The target was the enamine deaminase RidA from Actinomycetes.

Target sequence: MLVAKINERLSDIPGVAPGFGYAHAVTTSNGLAFVSGQIAVDADGNLVGANDLAAQTRQALTNLQNVLHALGADWTDLVKLTWFVTDTSGLQDLRDVRDEFLRPALGDQPNPASSLVQVAGLFRPEFLVEVEAVVAVGESGR

Starting nanobody, numbered sequentially like the target: QVQLQESGGGLVQAGGSLRLSCAASGNIRSFRWMGWYRQAPGKEREFVAAIYRKGGTNYADSVKGRFTISRDNAKNTVYLQMNSLKPEDTAVYYCASDPFKYWGQGTQVTVSS

A model of the two together, with the target as the first chain:
């Protein structure tokens, strides 16, 4: 019986604000990586897109893209996205931005598995969206 | 063991240009990313630019539009073209690679006003 092991904990990602007490991604020996929730901050940790769900979604996905690239992966390696939003009344803006990132990379392939839930609040009240991911990362050396 | 060696630093007047090079002793296609960080006296080391194995790039806001990172896989070398240099760009510039396991010794860039 094989037991999955942790390969790497990536706390610092080029161009992404450092995690606050967590790794941005953790890889396992079985070929999966778990990416921490990304929010709308730039590399210096400043909010991007106050009161603007589309702008915040774009920044969060830009951060996620940087994490994917640092893992040697891209959008075609996504297994699942999980979205946390504070308000569901503007979700088409979120979906449009998601497709700006996913469609060029995926072409005719279906989108990854996805969940979206409304939450009472995120890390601070100005954040409207957070997205985490599960990623397939090449063959693990165990 | 991979070694990274920076070159191309020096003294330049504000508005001038420099091109930094980072030569690697191993195959740079094996790194998930390579990049540049810099540290000015009395400040924390900060991110400047990265180039990813799949070809994407990322830049700190303070250098966007002025600096360009590139690579030559055949020469195992990553470059940082620095244009429109400002005195605040004065720092030791370090080459780094995934997962921060390998760092160069640094090259000094000094921009005079």
């Amino acid at each position: 019986m094989l037991v999955a092991k942790i390969n790497e904990r990536l706390s610092d990602i080029p161009g992404v604000a450092p995690g606050f007490g967590y790794a941005h991604a953790v890889t396992t020996s079985n070929g999966l990586a778990f990416v921490s929730g990304q929010i709308a901050v730039d590399a210096d940790g400043n909010l991007v897109g106050a009161n603007d769900l589309a702008a915040q979604t774009r920044q969060a996905l830009t951060n996620l893209q940087n994490v994917l690239h640092a893992l040697g992966a891209d959008w075609t390696d996504l297994v699942k996205l999980t979205w946390f939003v504070t308000d569901t009344s503007g979700l088409q803006d979120l979906r449009d931005v998601r497709d700006e990132f996913l469609r060029p990379a995926l072409g005719d392939q279906p989108n990854p598995a996805s969940s979206l839930v409304q939450v009472a609040g995120l890390f601070r009240p100005e954040f409207l969206v957070e997205v985490e991911a599960v990623v397939a990362v090449g063959e693990s050396g165990r | 063991q991979v070694q990274l060696q920076e070159s191309g630093g020096g003294l330049v007047q504000a508005g001038g240009s420099l091109r930094l090079s980072c030569a690697a002793s191993g195959n740079i296609r094996s790194f998930r990313w390579m990049g540049w960080y810099r540290q000015a006296p009395g400040k924390e080391r900060e991110f400047v630019a990265a180039i990813y194995r799949k070809g994407g790039t990322n830049y700190a806001d303070s250098v966007k539009g002025r600096f360009t990172i590139s690579r030559d896989n055949a020469k195992n070398t990553v470059y940082l073209q620095m244009n429109s240099l400002k005195p605040e760009d004065t720092a030791v510039y370090y080459c780094a690679s995934d997962p921060f396991k390998y760092w160069g010794q640094g090259t000094q860039v000094t921009v005079s006003s």

Every structure and binding outcome here was computed, and none was measured.

The first variant, F100→E, replaced a CDR3 ring that rested against the target's D12. It was expected to be a weaker binder than its parent, the starting design. No reliable pose emerged, perhaps because one acid now faced another.

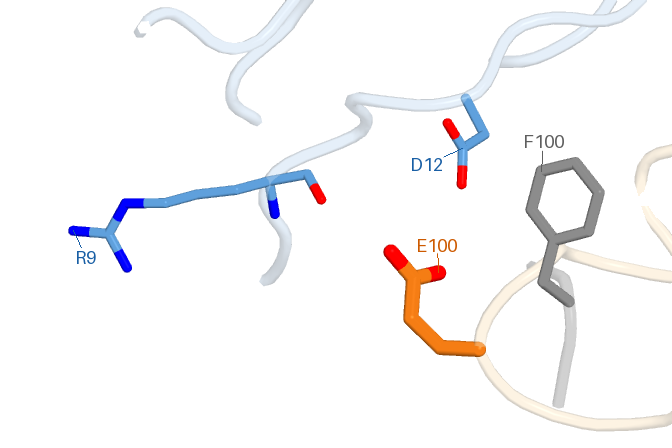
F100→E near the target's R9 and D12, with the old side chain gray, the new one orange and target residues blue. The close-ups each come from a single predicted structure, whose polar contacts are dashed; the text counts only contacts that most of the models share.

R53→T + G56→F changed CDR2, where the arginine grazed the target's G72 and the glycine had no steady contact. The pair was predicted to be strongly beneficial and became the parent. The pose shifted: F56 lay against the target's helical H69, Y52 gained the target's A70, and K54 hydrogen-bonded to the target's G72 backbone, while R32 lost its packing on target residues A70 to G72. The new ring plausibly helped, though the swaps were not separated.

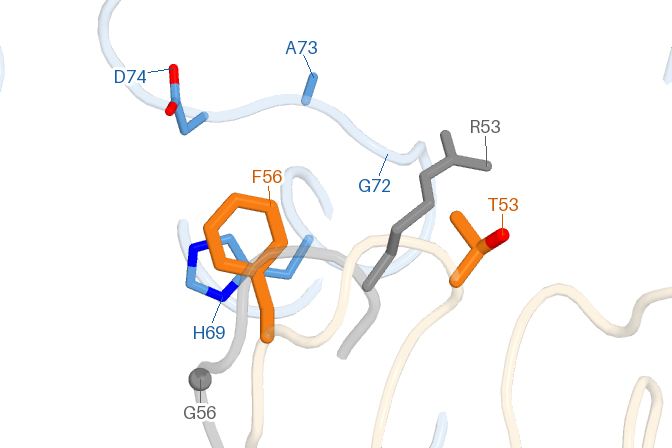
R53→T + G56→F beside the target's H69, G72, A73 and D74.

In CDR1, R32→M + W33→N removed a salt bridge to the target's E8, among other contacts, and a ring spread over the target's L10, D12, I13, P14 and A70. This variant was expected to be a stronger binder and was carried forward. M32 hardly reached the target, but N33 hydrogen-bonded to the target's A70 backbone, as R32 had done. A compact polar group may have suited that spot.

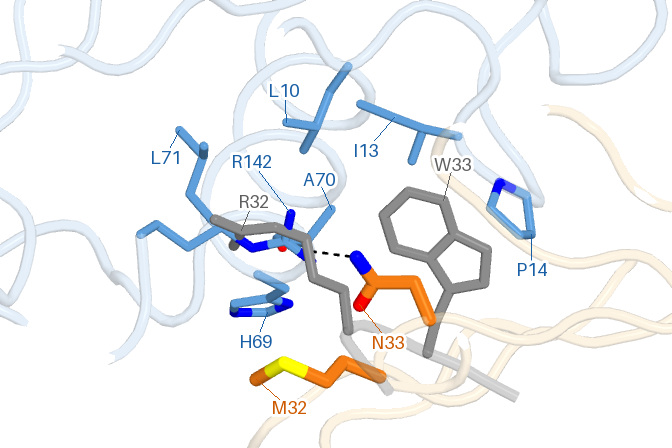
R32→M + W33→N with the target's L10, I13, P14, H69, A70 and L71.

F56→L exchanged the ring on the target's H69 for a branched side chain. The predicted effect was severely deleterious, leaving no dependable pose. Leucine is hydrophobic too, so the flat aromatic face was probably what mattered.

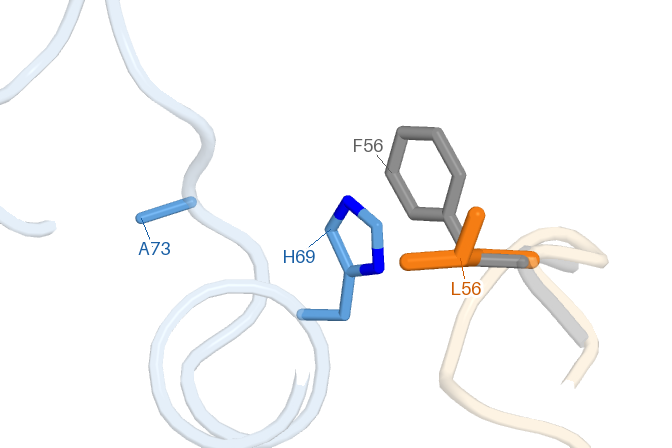
F56→L on the parent's pose, by the target's H69 and A73.

F56→S + K101→H altered both the contact with the target's H69 and a CDR3 salt bridge to the target's D12. A much weaker binder was expected, and the model could not place it with confidence. Either loss could have been responsible.

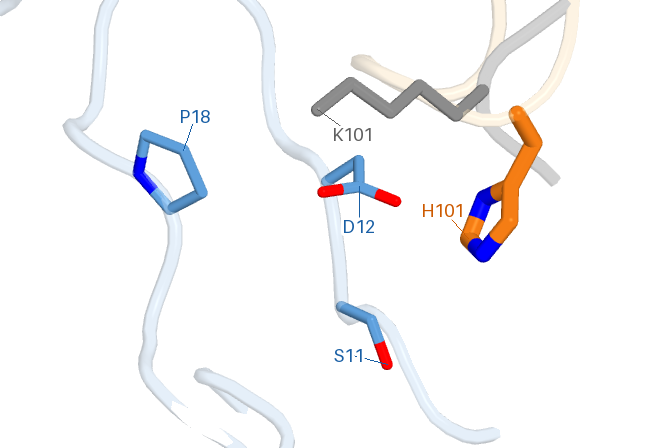
K101→H on the parent's pose, near the target's S11, D12 and P18.

T53→I + K54→Q replaced a threonine that only brushed the target and the lysine bonded to the target's G72 backbone. Together they were predicted to be highly deleterious. The pose became uncertain, possibly through loss of the lysine's bond or crowding by isoleucine.

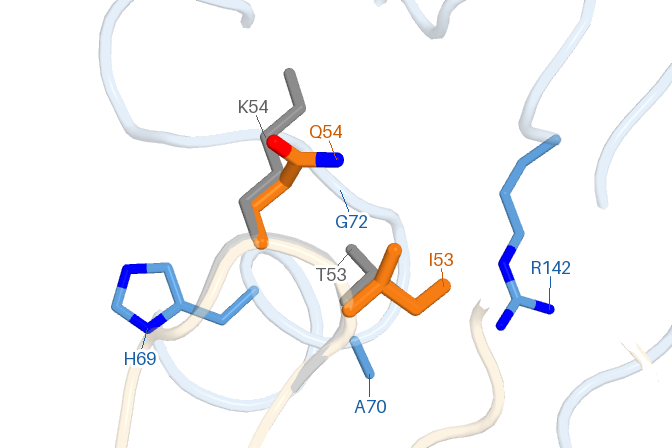
T53→I + K54→Q on the parent's pose, with the target's H69, A70, G72 and R142.

G35→A added a methyl group where CDR1 skimmed the target's P14. The variant was expected to be a weaker binder. Alanine did pack against the proline, but may have intruded on space the proline needed: an added contact is not necessarily a gain.

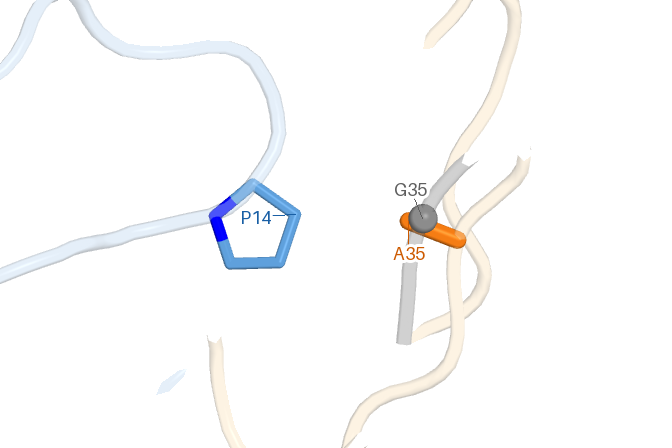
G35→A next to the target's P14.

Y52→A trimmed a CDR2 tyrosine that hydrogen-bonded to the target's P14 backbone and leaned on the target's N66, H69 and A70. Prediction marked it as sharply deleterious. No credible pose remained, likely because alanine could not span the target's loop and helix.

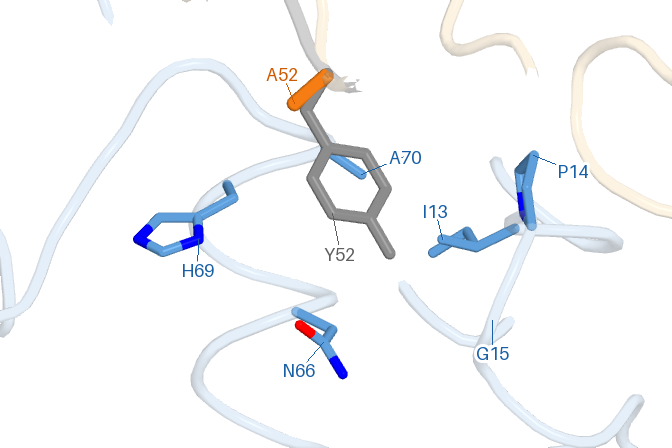
Y52→A on the parent's pose, among the target's P14, N66, H69 and A70.

A96→N enlarged a CDR3 residue in faint contact with the target's P14. It was predicted to be neutral, and the parent stayed. Asparagine remained just as peripheral, and K54's new contact with the target's R142 brought no evident benefit.

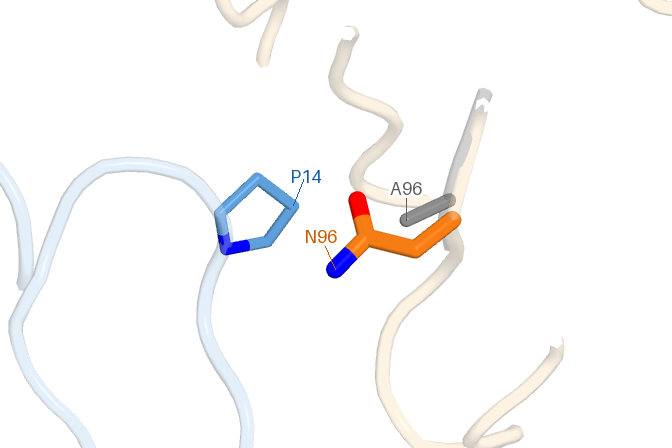
A96→N near the target's P14.

M34→W + G35→V put bulk at two CDR1 positions on the fringe of the target's P14. This was expected to be a far weaker binder, and its placement was unreliable. Valine may have crowded the proline, or tryptophan may have disturbed the nanobody's core.

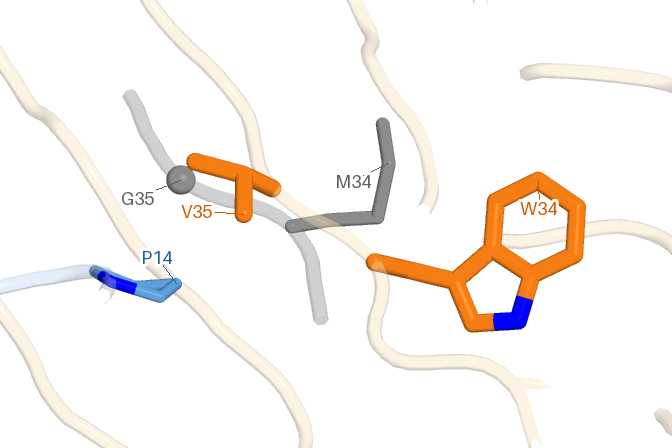
M34→W + G35→V near the target's P14.

G35→L changed only the glycine bordering the target's P14. It was predicted to be heavily deleterious, with no settled pose. Alongside the milder penalty for alanine, this suggested there was little room for any side chain.

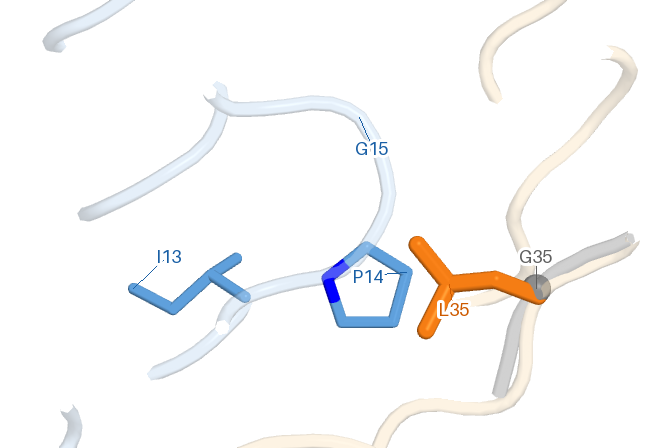
G35→L on the parent's pose, facing the target's I13, P14 and G15.

Y52→N put a small amide in place of the ring linking the target's P14 to its helix. The expectation was a much weaker binder. No trustworthy pose was found; asparagine can hydrogen-bond, but presumably lacked tyrosine's reach and packing surface.

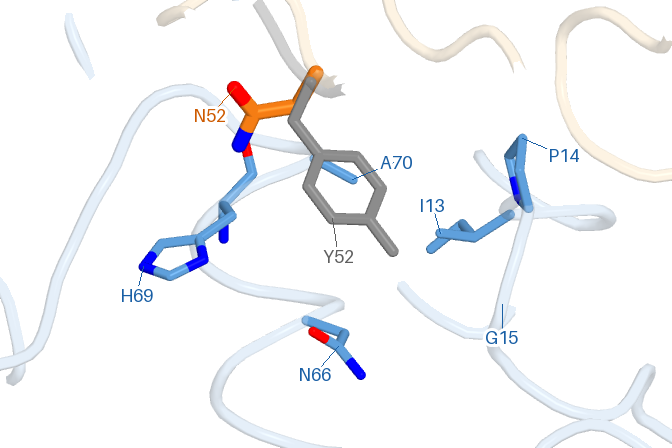
Y52→N on the parent's pose, with the target's P14, N66, H69 and A70.

Y52→I + F56→W changed both rings touching the target's H69. The combination was predicted to be very deleterious and gave no convincing pose. Losing tyrosine could have been enough, so tryptophan's own effect remained unknown.

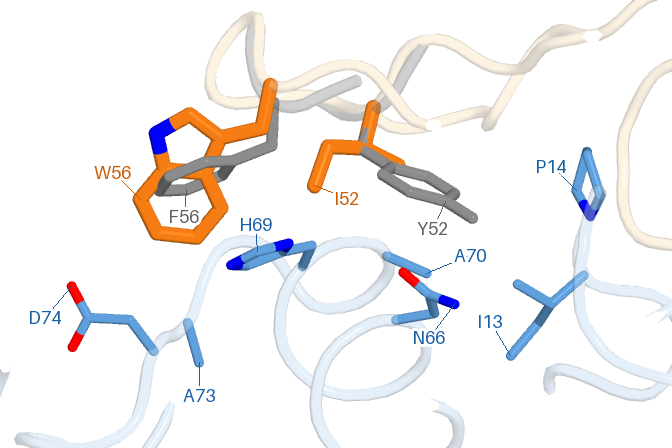
Y52→I + F56→W on the parent's pose, around the target's P14, N66, H69 and A70.

R29→Y + F56→Q replaced a CDR1 arginine lightly touching the target's E8, S140 and G141, plus the ring on the target's H69. The variant was expected to bind far more weakly. Its pose was unresolved, with the missing ring the likelier cause, given the leucine result.

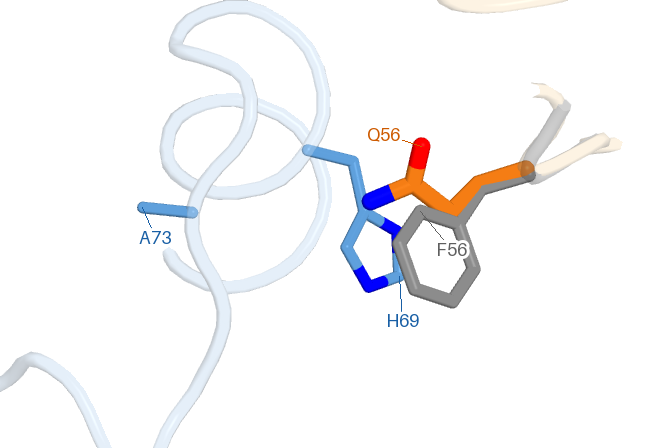
F56→Q on the parent's pose, by the target's H69 and A73.

M34→V shortened a residue at the edge of the target's P14. The swap was predicted to be beneficial and joined the parent. Valine still made little contact, but neighboring N33 now packed on the proline, hinting at an indirect adjustment of CDR1.

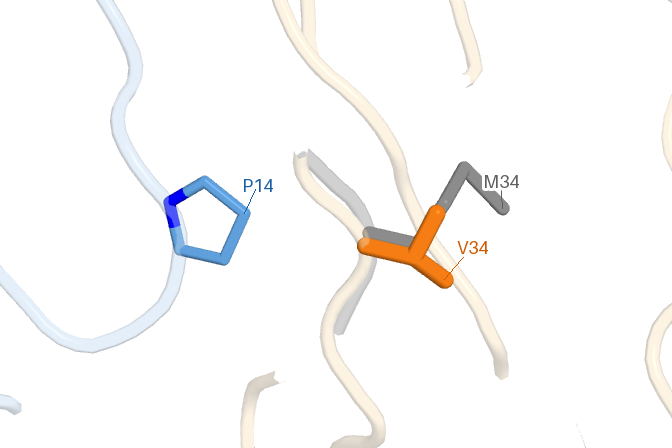
M34→V near the target's P14.

K101→I removed the positive charge lying against the target's D12. A far weaker binder was expected, and no firm pose survived. A hydrophobic side chain was probably a poor partner for the acid, especially with the binder's acidic D98 nearby.

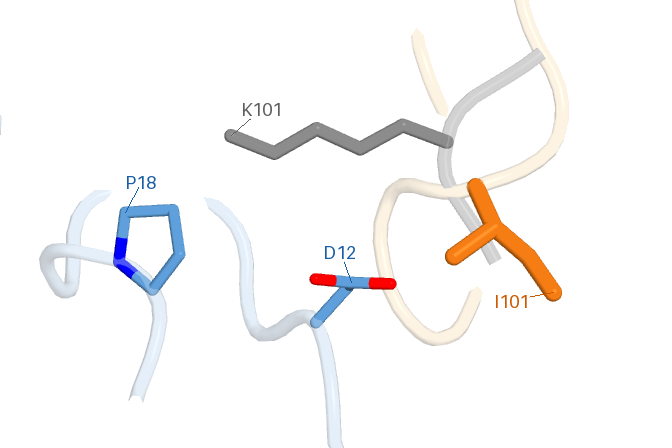
K101→I on the parent's pose, near the target's D12 and P18.

M32→R restored the original residue where methionine had no lasting contact. Predicted to be beneficial, this variant became the parent. The salt bridge to the target's E8 returned, while D98 hydrogen-bonded to the target's S11 backbone and F100's backbone to the target's D12. Charge pairing likely helped, which also suggested that N33, rather than M32, had driven their joint gain.

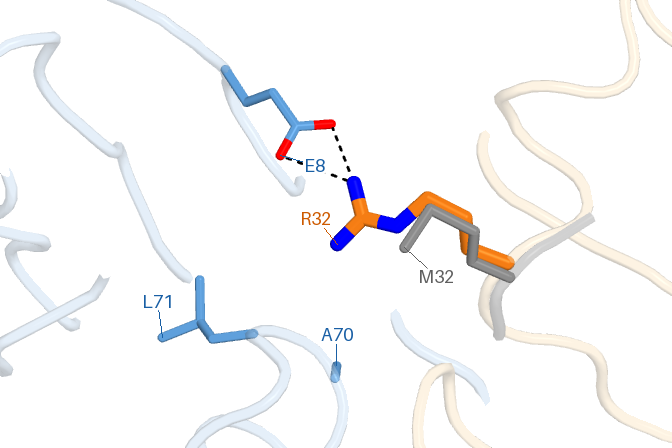
M32→R with the target's E8, A70 and L71.

F56→G + D98→G stripped away the ring on the target's H69 and an aspartate that bonded to the target's S11 but sat near the like-charged target D12. The result was expected to be a much weaker binder. It adopted a different pose, with the glycines merely skirting the target's P104 and G72, respectively. Any relief of repulsion was apparently outweighed by lost contacts.

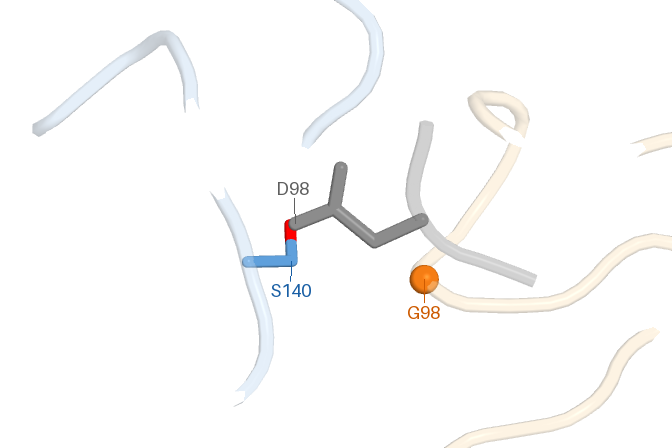
D98→G near the target's S140, with the parent laid onto the new pose.

The best design carried W33→N + M34→V + R53→T + G56→F, with R32 restored. It had a confidently modelled interface and was expected to be a far stronger binder than the start.

Final sequence: QVQLQESGGGLVQAGGSLRLSCAASGNIRSFRNVGWYRQAPGKEREFVAAIYTKGFTNYADSVKGRFTISRDNAKNTVYLQMNSLKPEDTAVYYCASDPFKYWGQGTQVTVSS

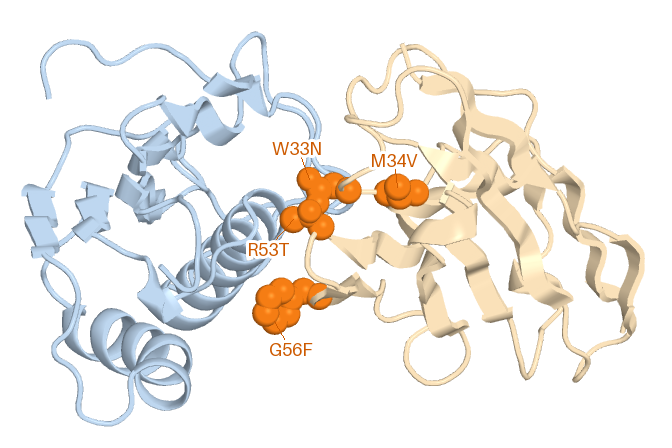
The final complex, with the target pale blue, the binder pale orange and side chains differing from the start as orange spheres.

Overall, the predictions favored a binder gripping both the target's S11–G15 loop and its N66–A70 helix. On the binder, that meant tyrosine at 52 to bridge them, phenylalanine at 56 against the target's H69, and phenylalanine at 100 over the target's D12 to P14. Arginine at 32 and lysine at 101 suited the target's acidic E8 and D12. Valine was preferred to methionine at 34, while N33 and K54 supplied hydrogen bonds to the target's backbone, though neither was tested alone. The predictions argued against any side chain at 35, non-aromatic replacements at 52 or 56, an acid at 100, and loss of the positive charge at 101.